# Nanobody substitutions against an Activator of Hsp90 ATPase 1 family protein

The target is an Activator of Hsp90 ATPase 1 family protein from Bacteroidota.

Target sequence: METAKIIVQSAIHADVVKVWEYYNQPEHITKWNFADPLWHCPSAKNDLRVGGKYVARMEAKDGSFGFDFSATYTEVIEHEKIAYRLDDGRDVEIIFDNQDGTTFVTVTFDAENQNPPEVQKQGWQAILDNFKKYAENERV

Starting nanobody, numbered sequentially along its chain: EVQLVESGGGLVQPGRSLTLSCAASGFTVSRLDMGWYRQAPGKQRELVAAIQGGSTKYADSVKGRFTISRDNAKNSIYLQMNSLRPEDTALYYCAAVDLEASYYYWGQGTQVTVSS

Here is the predicted structure of the unmutated complex.
């Protein structure tokens, strides 16, 4: 059976070098890797190479819930593409397309079979939207 | 479309019990982590009880008095509230959480008022 794919996208008004840095550096990841302001990302580790591990800890600020986002990279092409496999076996691909000072980020991921695809899309889009907000609000 | 509908609120005397219900549609309650939150006038929304996987968590102020439960057959969660106190007065919300996305779905809330 083919695994269903879900796509979320954002046009980020920043150049790809900045977008790539902010997407992948742990000190930035901890600032945006959550959708709802009731959550935070207290830590991240990111070994950005094929076979490297990405782990981001996500927690509700009140301690009600927590989640480890954990993956192993399968492809890294600087400023163009990353791909990784989540611990549950789902594949994720992120394409960075630089168009004259705007970076179009497209995230394509395997749907899990527990929740409706639209629920999954809303959540992944919300994190990407938070990333857009973060990347566009930094002055440097 | 995800919907959460709370029911069971009302006016009760201190020391009495009340059961809140939350009926879910558009997803299966066994698949998302769920919780009860409350908001008193002039205060921030706060956690009351949560189910994450097979584990439960309670706010210190309600431990031993409140019990969260899940009924997969009715696609619902419940909050059993015993030994109610005036400080439990609040609007109680059911929530579903997509942990991977740190994303909340909220119900409209049901009012609980504990008063003599």
């Amino acid at each position: 059976m083919e695994t269903a794919k879900i796509i979320v996208q954002s046009a980020i008004h920043a150049d790809v070098v900045k977008v790539w840095e902010y997407y992948n550096q742990p000190e930035h990841i901890t600032k945006w890797n959550f959708a709802d302001p009731l959550w935070h990302c207290p830590s991240a580790k990111n070994d950005l190479r094929v076979g490297g591990k990405y782990v981001a800890r996500m927690e509700a600020k009140d301690g009600s819930f927590g989640f480890d986002f954990s993956a192993t990279y399968t492809e890294v092409i600087e400023h163009e593409k990353i791909a990784y496999r989540l611990d549950d076996g789902r594949d994720v691909e992120i394409i960075f397309d630089n168009q004259d000072g705007t970076t179009f980020v497209t995230v394509t991921f395997d749907a899990e079979n527990q929740n409706p695809p639209e629920v999954q899309k809303q959540g992944w889009q919300a994190i990407l939207d938070n990333f857009k907000k973060y990347a566009e609000n930094e002055r440097v | 479309e995800v919907q959460l509908v709370e029911s069971g609120g009302g006016l009760v005397q201190p020391g009495r019990s009340l059961t809140l219900s939350c009926a879910a549609s558009g997803f299966t309650v066994s698949r998302l982590d769920m919780g009860w939150y409350r908001q008193a006038p002039g205060k921030q929304r706060e956690l009351v009880a949560a189910i994450q996987g097979g584990s439960t968590k309670y706010a210190d102020s309600v431990k031993g008095r409140f019990t969260i439960s899940r009924d997969n057959a009715k696609n619902s969660i419940y909050l059993q509230m015993n030994s109610l106190r005036p400080e439990d007065t609040a609007l109680y919300y059911c929530a579903a959480v997509d942990l991977e996305a740190s994303y909340y779905y909220w119900g409209q809330g049901t009012q609980v008022t504990v008063s003599s």

The structures and binding effects are computed rather than measured, so they may be mistaken.

## 1. What does Ala50Leu + Glu100Tyr do to the starting nanobody?

Predicted affinity falls sharply. In the binder's CDR3 loop, Glu100 forms a salt bridge with target Arg90, hydrogen-bonds to target Trp124 and lies against target Phe67 and Phe69. Tyrosine trades all this for a hydrogen bond to target Asp88. In the framework, Leu50 reaches target Ser64 as well as Phe65, while binder Tyr37 and Leu47 lose hold of that serine. The lost charge pair is a plausible cause, though either substitution could contribute. The start remains the reference, the best design so far.

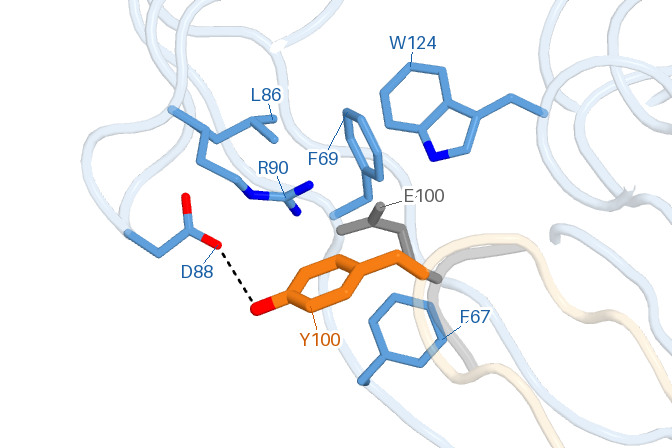
Glu100Tyr near target Asp88, Arg90 and Trp124, with the old side chain gray, the new one orange and target residues blue. Throughout, dashed lines are the polar contacts of just the one model drawn; the text follows the consensus of the predictions, so the two can differ.

## 2. How does Ala101Leu affect binding?

It gives a predicted gain. Ala101 in CDR3 touches target Gly123, whereas the longer leucine reaches target Asn115 and Gln120. Binder Asp98 gains a hydrogen bond to target Asn115 but also comes near the like charge of target Glu112. The new contacts may outweigh the losses, which include the hydrogen bond from binder Glu100 to target Trp124. This design becomes the reference.

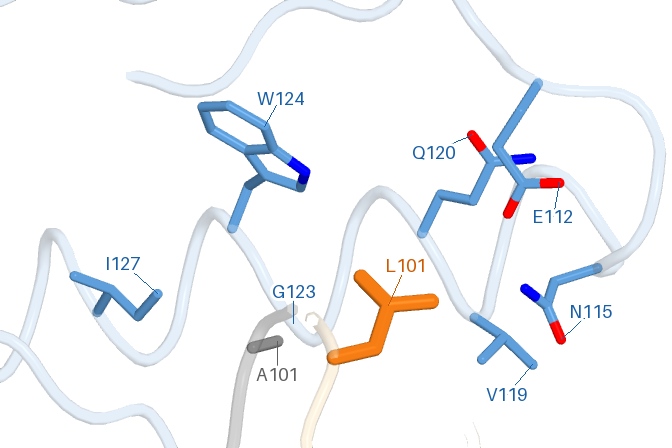
Ala101Leu among target Asn115, Gln120 and Gly123.

## 3. What follows from Leu32Val?

Predicted binding is much weaker, so Leu32 stays. This CDR1 leucine has no persistent contact with the target, and valine only grazes target Gln114. The contacts do not explain the result.

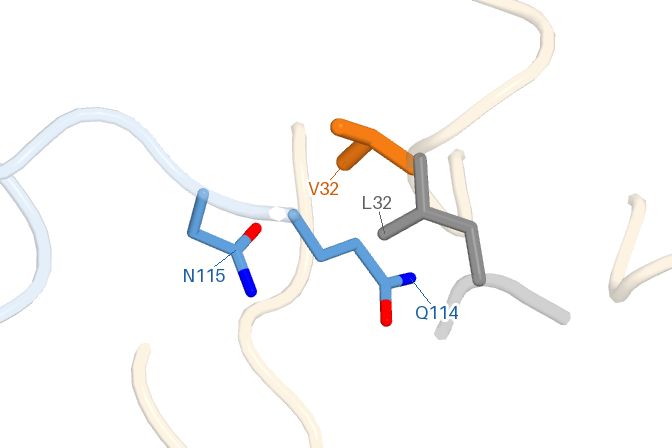
Leu32Val with target Gln114 and Asn115.

## 4. How does Met34Ala + Lys57Leu fare?

The pair brings a large predicted loss and is dropped. In the reference, Met34 in CDR1 brushes target Phe65, and Lys57 in CDR2 brushes target Gly63 and Ser64. The variant cannot be placed reliably on the target, so its contacts are unknown.

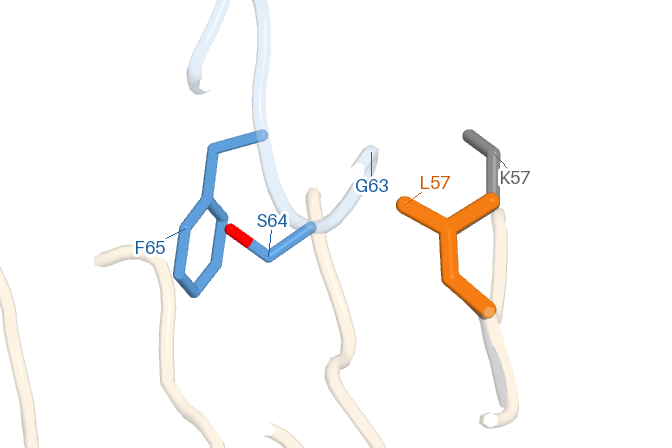
Lys57Leu near target Gly63, Ser64 and Phe65, with the variant overlaid on the reference pose.

## 5. What happens with Ser30Leu + Met34Val?

These CDR1 substitutions are expected to reduce affinity greatly, and neither is kept. Position 30 makes no lasting target contact either way, and Val34 skims target Phe65 as methionine does. Binder Leu47 and Ala50 lose contact with target Asp62 and Ser64, respectively, but new hydrogen bonds form to the same target loop, leaving the cause unclear.

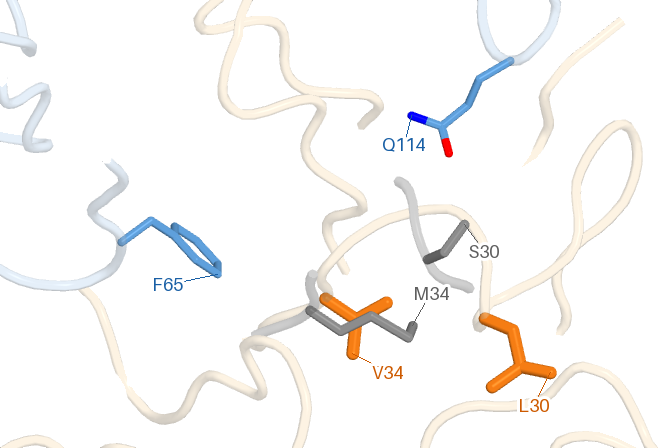
Ser30Leu + Met34Val with target Phe65 and Gln114.

## 6. Does Asp33Pro change binding?

Predicted affinity is about the same, and the reference stands. Both side chains rest against target Phe65, suggesting that this CDR1 contact does not need a negative charge.

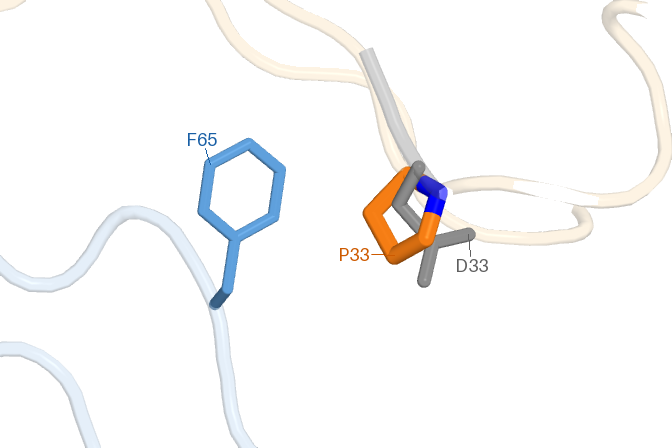
Asp33Pro beside target Phe65.

## 7. What is the effect of Leu99Tyr?

The result is a large predicted loss, so Leu99 stays. This CDR3 leucine nestles against target Trp39, Phe65 and Phe67, an aromatic patch suited to a nonpolar side chain. Tyrosine may be too bulky or rigid there, although the variant has no dependable pose to check.

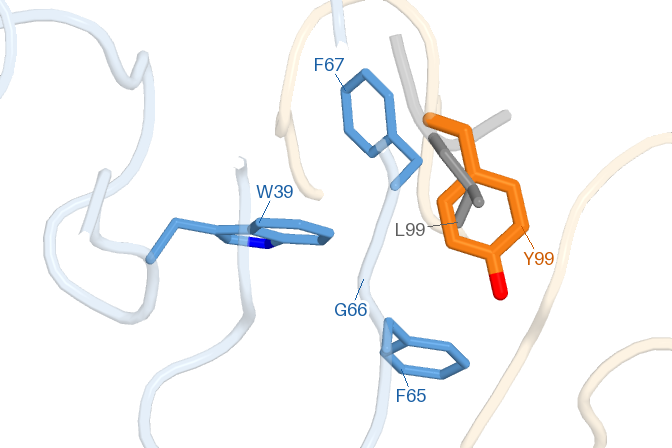
Leu99Tyr with target Trp39, Phe65 and Phe67.

## 8. How does Gln52Thr + Lys57Ala compare?

Predicted binding is far weaker, and the reference is unchanged. In CDR2, Gln52 lies against target Phe65 and hydrogen-bonds to the backbone of target Gly66, while Lys57 lightly touches the same loop. Shorter side chains may fail to reach it, but the variant's placement is uncertain and the two effects cannot be separated.

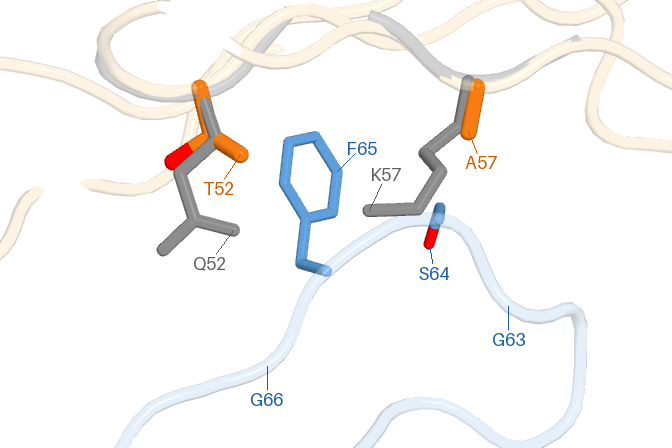
Gln52Thr + Lys57Ala near target Gly63 through Gly66, with the variant overlaid on the reference pose.

## 9. What does Arg31Asp + Glu100Tyr do?

Predicted affinity falls steeply, and the pair is set aside. Arg31 in CDR1 only grazes target Gln114, whereas binder Glu100 contacts target Phe67 and pairs with target Arg90. No reliable pose emerges. As in design 1, tyrosine cannot supply the salt bridge, though the charge reversal at position 31 may also matter.

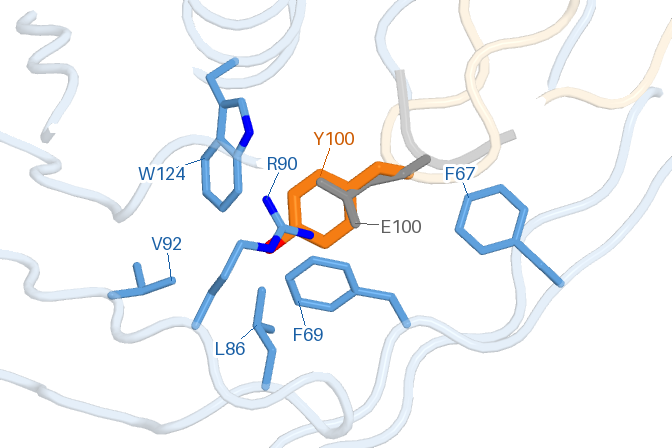
Glu100Tyr with target Phe67, Phe69, Arg90 and Trp124.

## 10. Does Ser30Phe make a difference?

Predicted binding is essentially unchanged, so Ser30 remains. Neither side chain engages the target consistently, and the added ring presumably has nothing to grip.

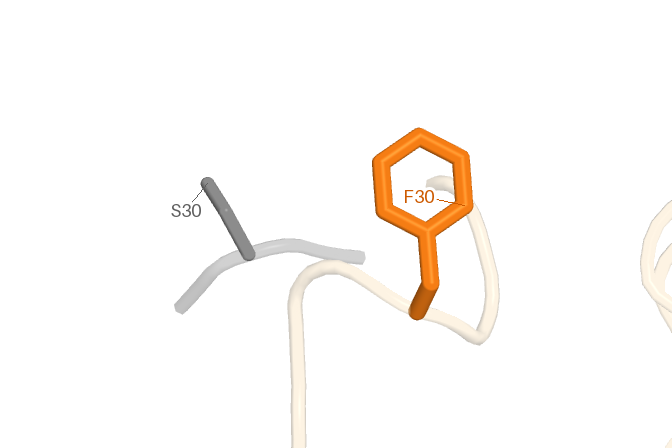
Ser30Phe, with the reference binder overlaid on the new pose and no target residue close enough to draw.

## 11. What comes of Arg31Ser + Ser102Asn?

A large predicted loss follows, and both are discarded. Ser102 in CDR3 sits against target Trp39, while binder Arg31 has only glancing contact with target Gln114. The larger asparagine might crowd the tryptophan, but without a trustworthy pose or separate substitutions this is conjecture.

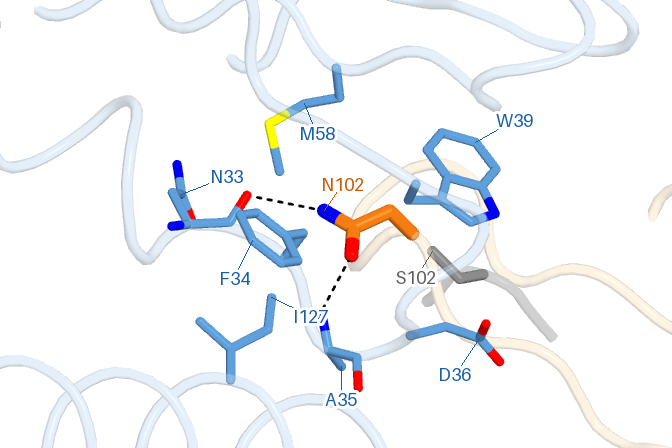
Ser102Asn among target Phe34, Ala35, Asp36 and Trp39.

## 12. How does Leu99Glu fare?

It is expected to reduce affinity substantially, and leucine is retained. Binder Glu99 still touches target Trp39 and Phe67 but loses target Phe65. Burying a charge among aromatic rings is probably costly. Together with design 7, this suggests that both shape and nonpolar character matter here.

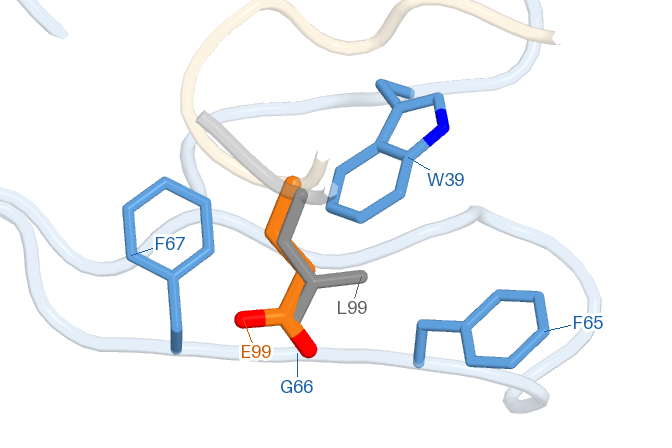
Leu99Glu with target Trp39, Phe65 and Phe67.

## 13. What happens with Leu32Val + Asp33Pro?

Predicted affinity rises, and both substitutions join the reference. Binder position 32 still has no stable target contact, and Pro33 keeps the contact with target Phe65. Farther away, binder Glu100 regains its hydrogen bond to target Trp124. Neither substitution helps alone in designs 3 and 6, so the effect depends on the combination, perhaps through the shape of CDR1.

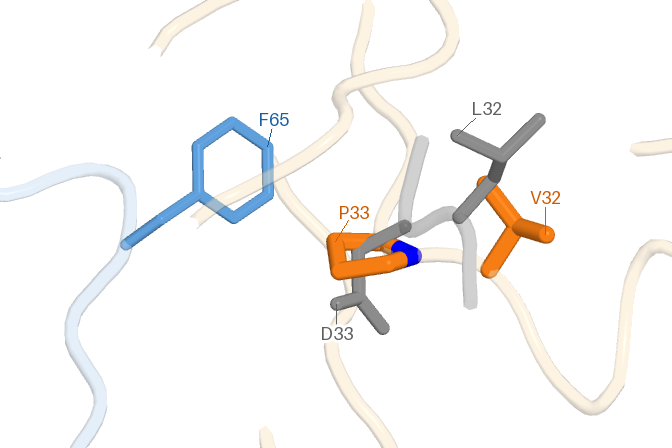
Leu32Val + Asp33Pro beside target Phe65.

## 14. What is the effect of Met34Ala + Glu100Asp + Ser102Ala?

Predicted binding is much weaker, and the reference holds. Binder Asp100 keeps the salt bridge to target Arg90 but loses glutamate's contacts with target Phe67, Phe69 and Trp124. Binder Ala102 touches target Phe67 as well as Trp39, and binder position 34 still skims target Phe65. Binder Leu99 also loses target Trp39 and Phe65. Charge without glutamate's reach may be insufficient, though no substitution is isolated.

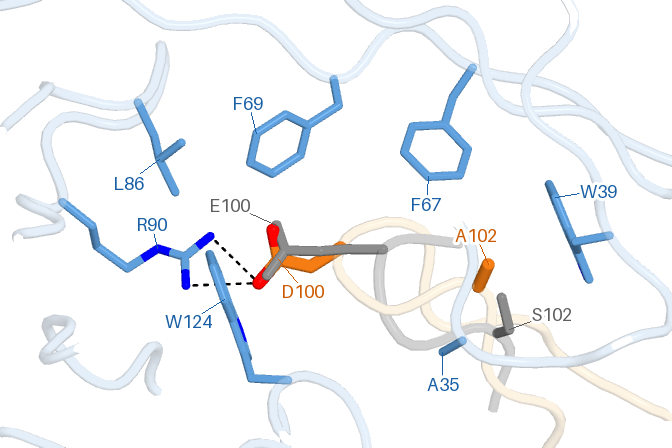
Glu100Asp + Ser102Ala with target Trp39, Phe67, Arg90 and Trp124.

## 15. How does Met34Leu + Glu100Trp + Tyr103Leu compare?

This set gives a large predicted loss and is not kept. Binder Trp100 lies against target Phe69 and Leu86, giving up the bonds to target Arg90 and Trp124. In CDR3, Leu103 meets target Val119 more lightly than tyrosine does, while binder position 34 stays marginal. Nonpolar contact at position 100 seems a poor replacement for the polar bonds, but the other substitutions may share the blame.

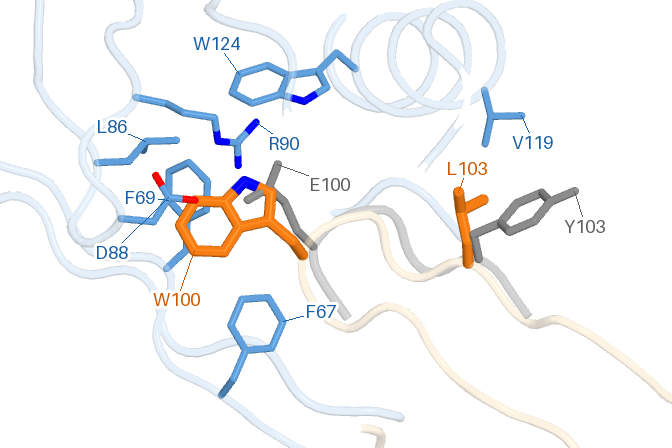
Glu100Trp + Tyr103Leu with target Phe69, Leu86, Arg90 and Val119.

## 16. What does Asp98Ile + Leu101Ala + Ser102Ala do?

This CDR3 combination is expected to enhance affinity and becomes the reference. Asp98 hydrogen-bonds to target Asn115 but sits near the negative target Glu112. Isoleucine removes that like-charge pairing and rests against target Asn115 and Val119.

The pose shifts. Binder position 101 leaves target Asn115 and Gln120 for target Gly123 and Ile127, and binder Ala102 touches target Phe34 along with Trp39. Both alanines hydrogen-bond through their backbones to that of target Ala35, and Ala102 does likewise with target Asp36. Binder Val2 and Phe27 reach target Pro116, while binder Gln52 loses its hydrogen bond. Less repulsion and a closer fit may both help, but the credit belongs to the set.

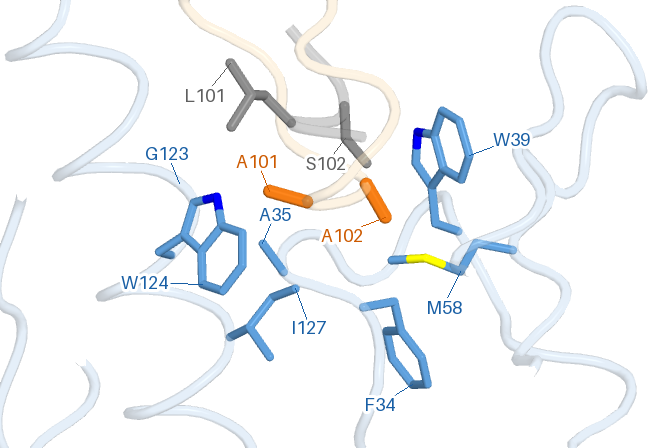
Leu101Ala + Ser102Ala among target Phe34, Ala35, Trp39, Gly123 and Ile127.

## 17. What follows from Tyr104Ile?

Predicted affinity holds roughly level, so Tyr104 stays. Isoleucine preserves this CDR3 position's packing against target Asp36, Leu38 and Trp39, but not its hydrogen bond to the tryptophan. That bond may be dispensable, or offset by new contacts such as binder Val97 with target Trp39.

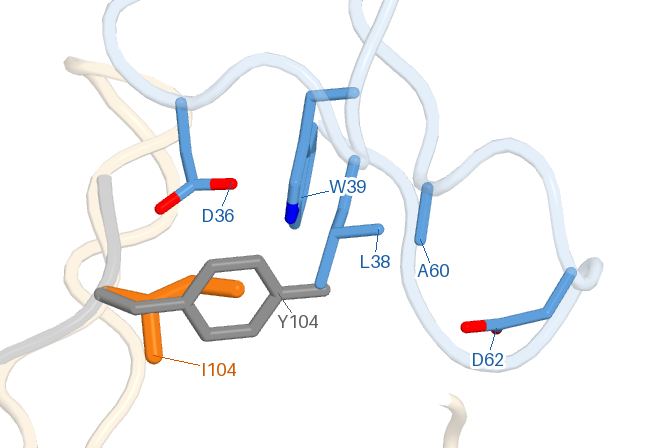
Tyr104Ile with target Asp36, Leu38 and Trp39.

## 18. How does Pro33Asp affect binding?

There is little predicted change, and Pro33 is retained. Aspartate touches target Phe65 more lightly, while binder Arg31 gains a hydrogen bond to the backbone of target Asn113. Binder Val32 with Asp33 is tolerated here, unlike in design 3, which suggests that these CDR1 effects depend on CDR3.

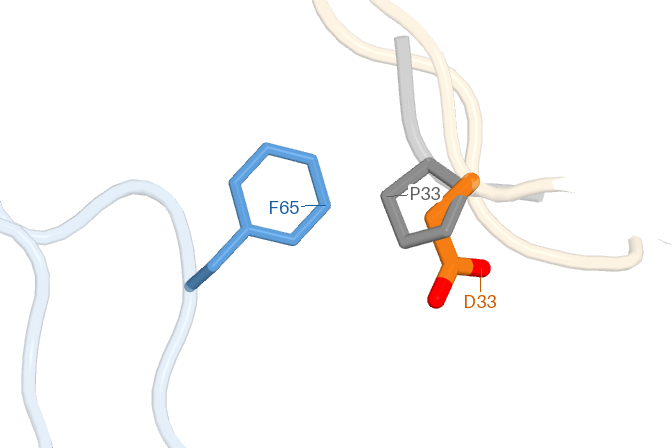
Pro33Asp beside target Phe65.

## What does this target want from a binder?

Design 16 is the best overall, with far stronger predicted binding than the start. It carries Leu32Val + Asp33Pro + Asp98Ile + Ser102Ala, with position 101 back at alanine.

Final sequence: EVQLVESGGGLVQPGRSLTLSCAASGFTVSRVPMGWYRQAPGKQRELVAAIQGGSTKYADSVKGRFTISRDNAKNSIYLQMNSLRPEDTALYYCAAVILEAAYYYWGQGTQVTVSS

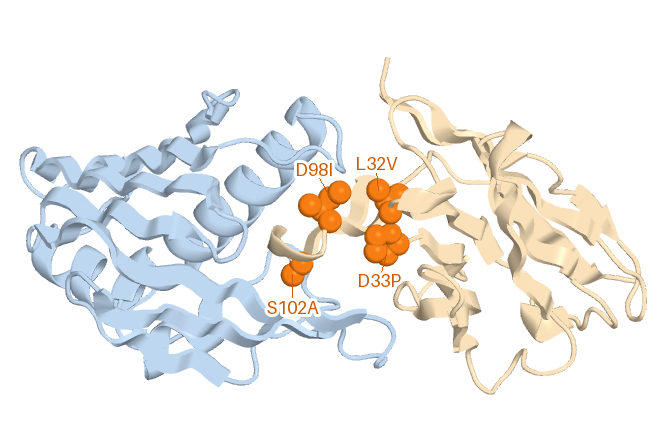
The final complex, with the target pale blue, the binder pale orange and side chains that differ from the start as orange spheres.

The predictions favor an interface carried by CDR3. Binder Leu99 fits the aromatic patch of target Trp39, Phe65 and Phe67, and binder Glu100 has the charge and length to engage target Arg90 and Trp124. A nonpolar Ile98 and small alanines at 101 and 102 are favored as a group, with the alanines pairing backbone to backbone with the target. Binder Tyr103 lies along the target helix around Gly123, and position 104 accepts tyrosine or isoleucine.

Binder Pro33, Ala50, Gln52 and Lys57 add support along the target loop around Phe65. The predictions disfavor tyrosine or glutamate at binder position 99, as well as every design replacing Glu100, Met34 or Lys57, although those residues change only alongside others. Added bulk at position 30 offers no predicted gain, and positions 32 and 33 are best judged together, with the CDR3 they accompany.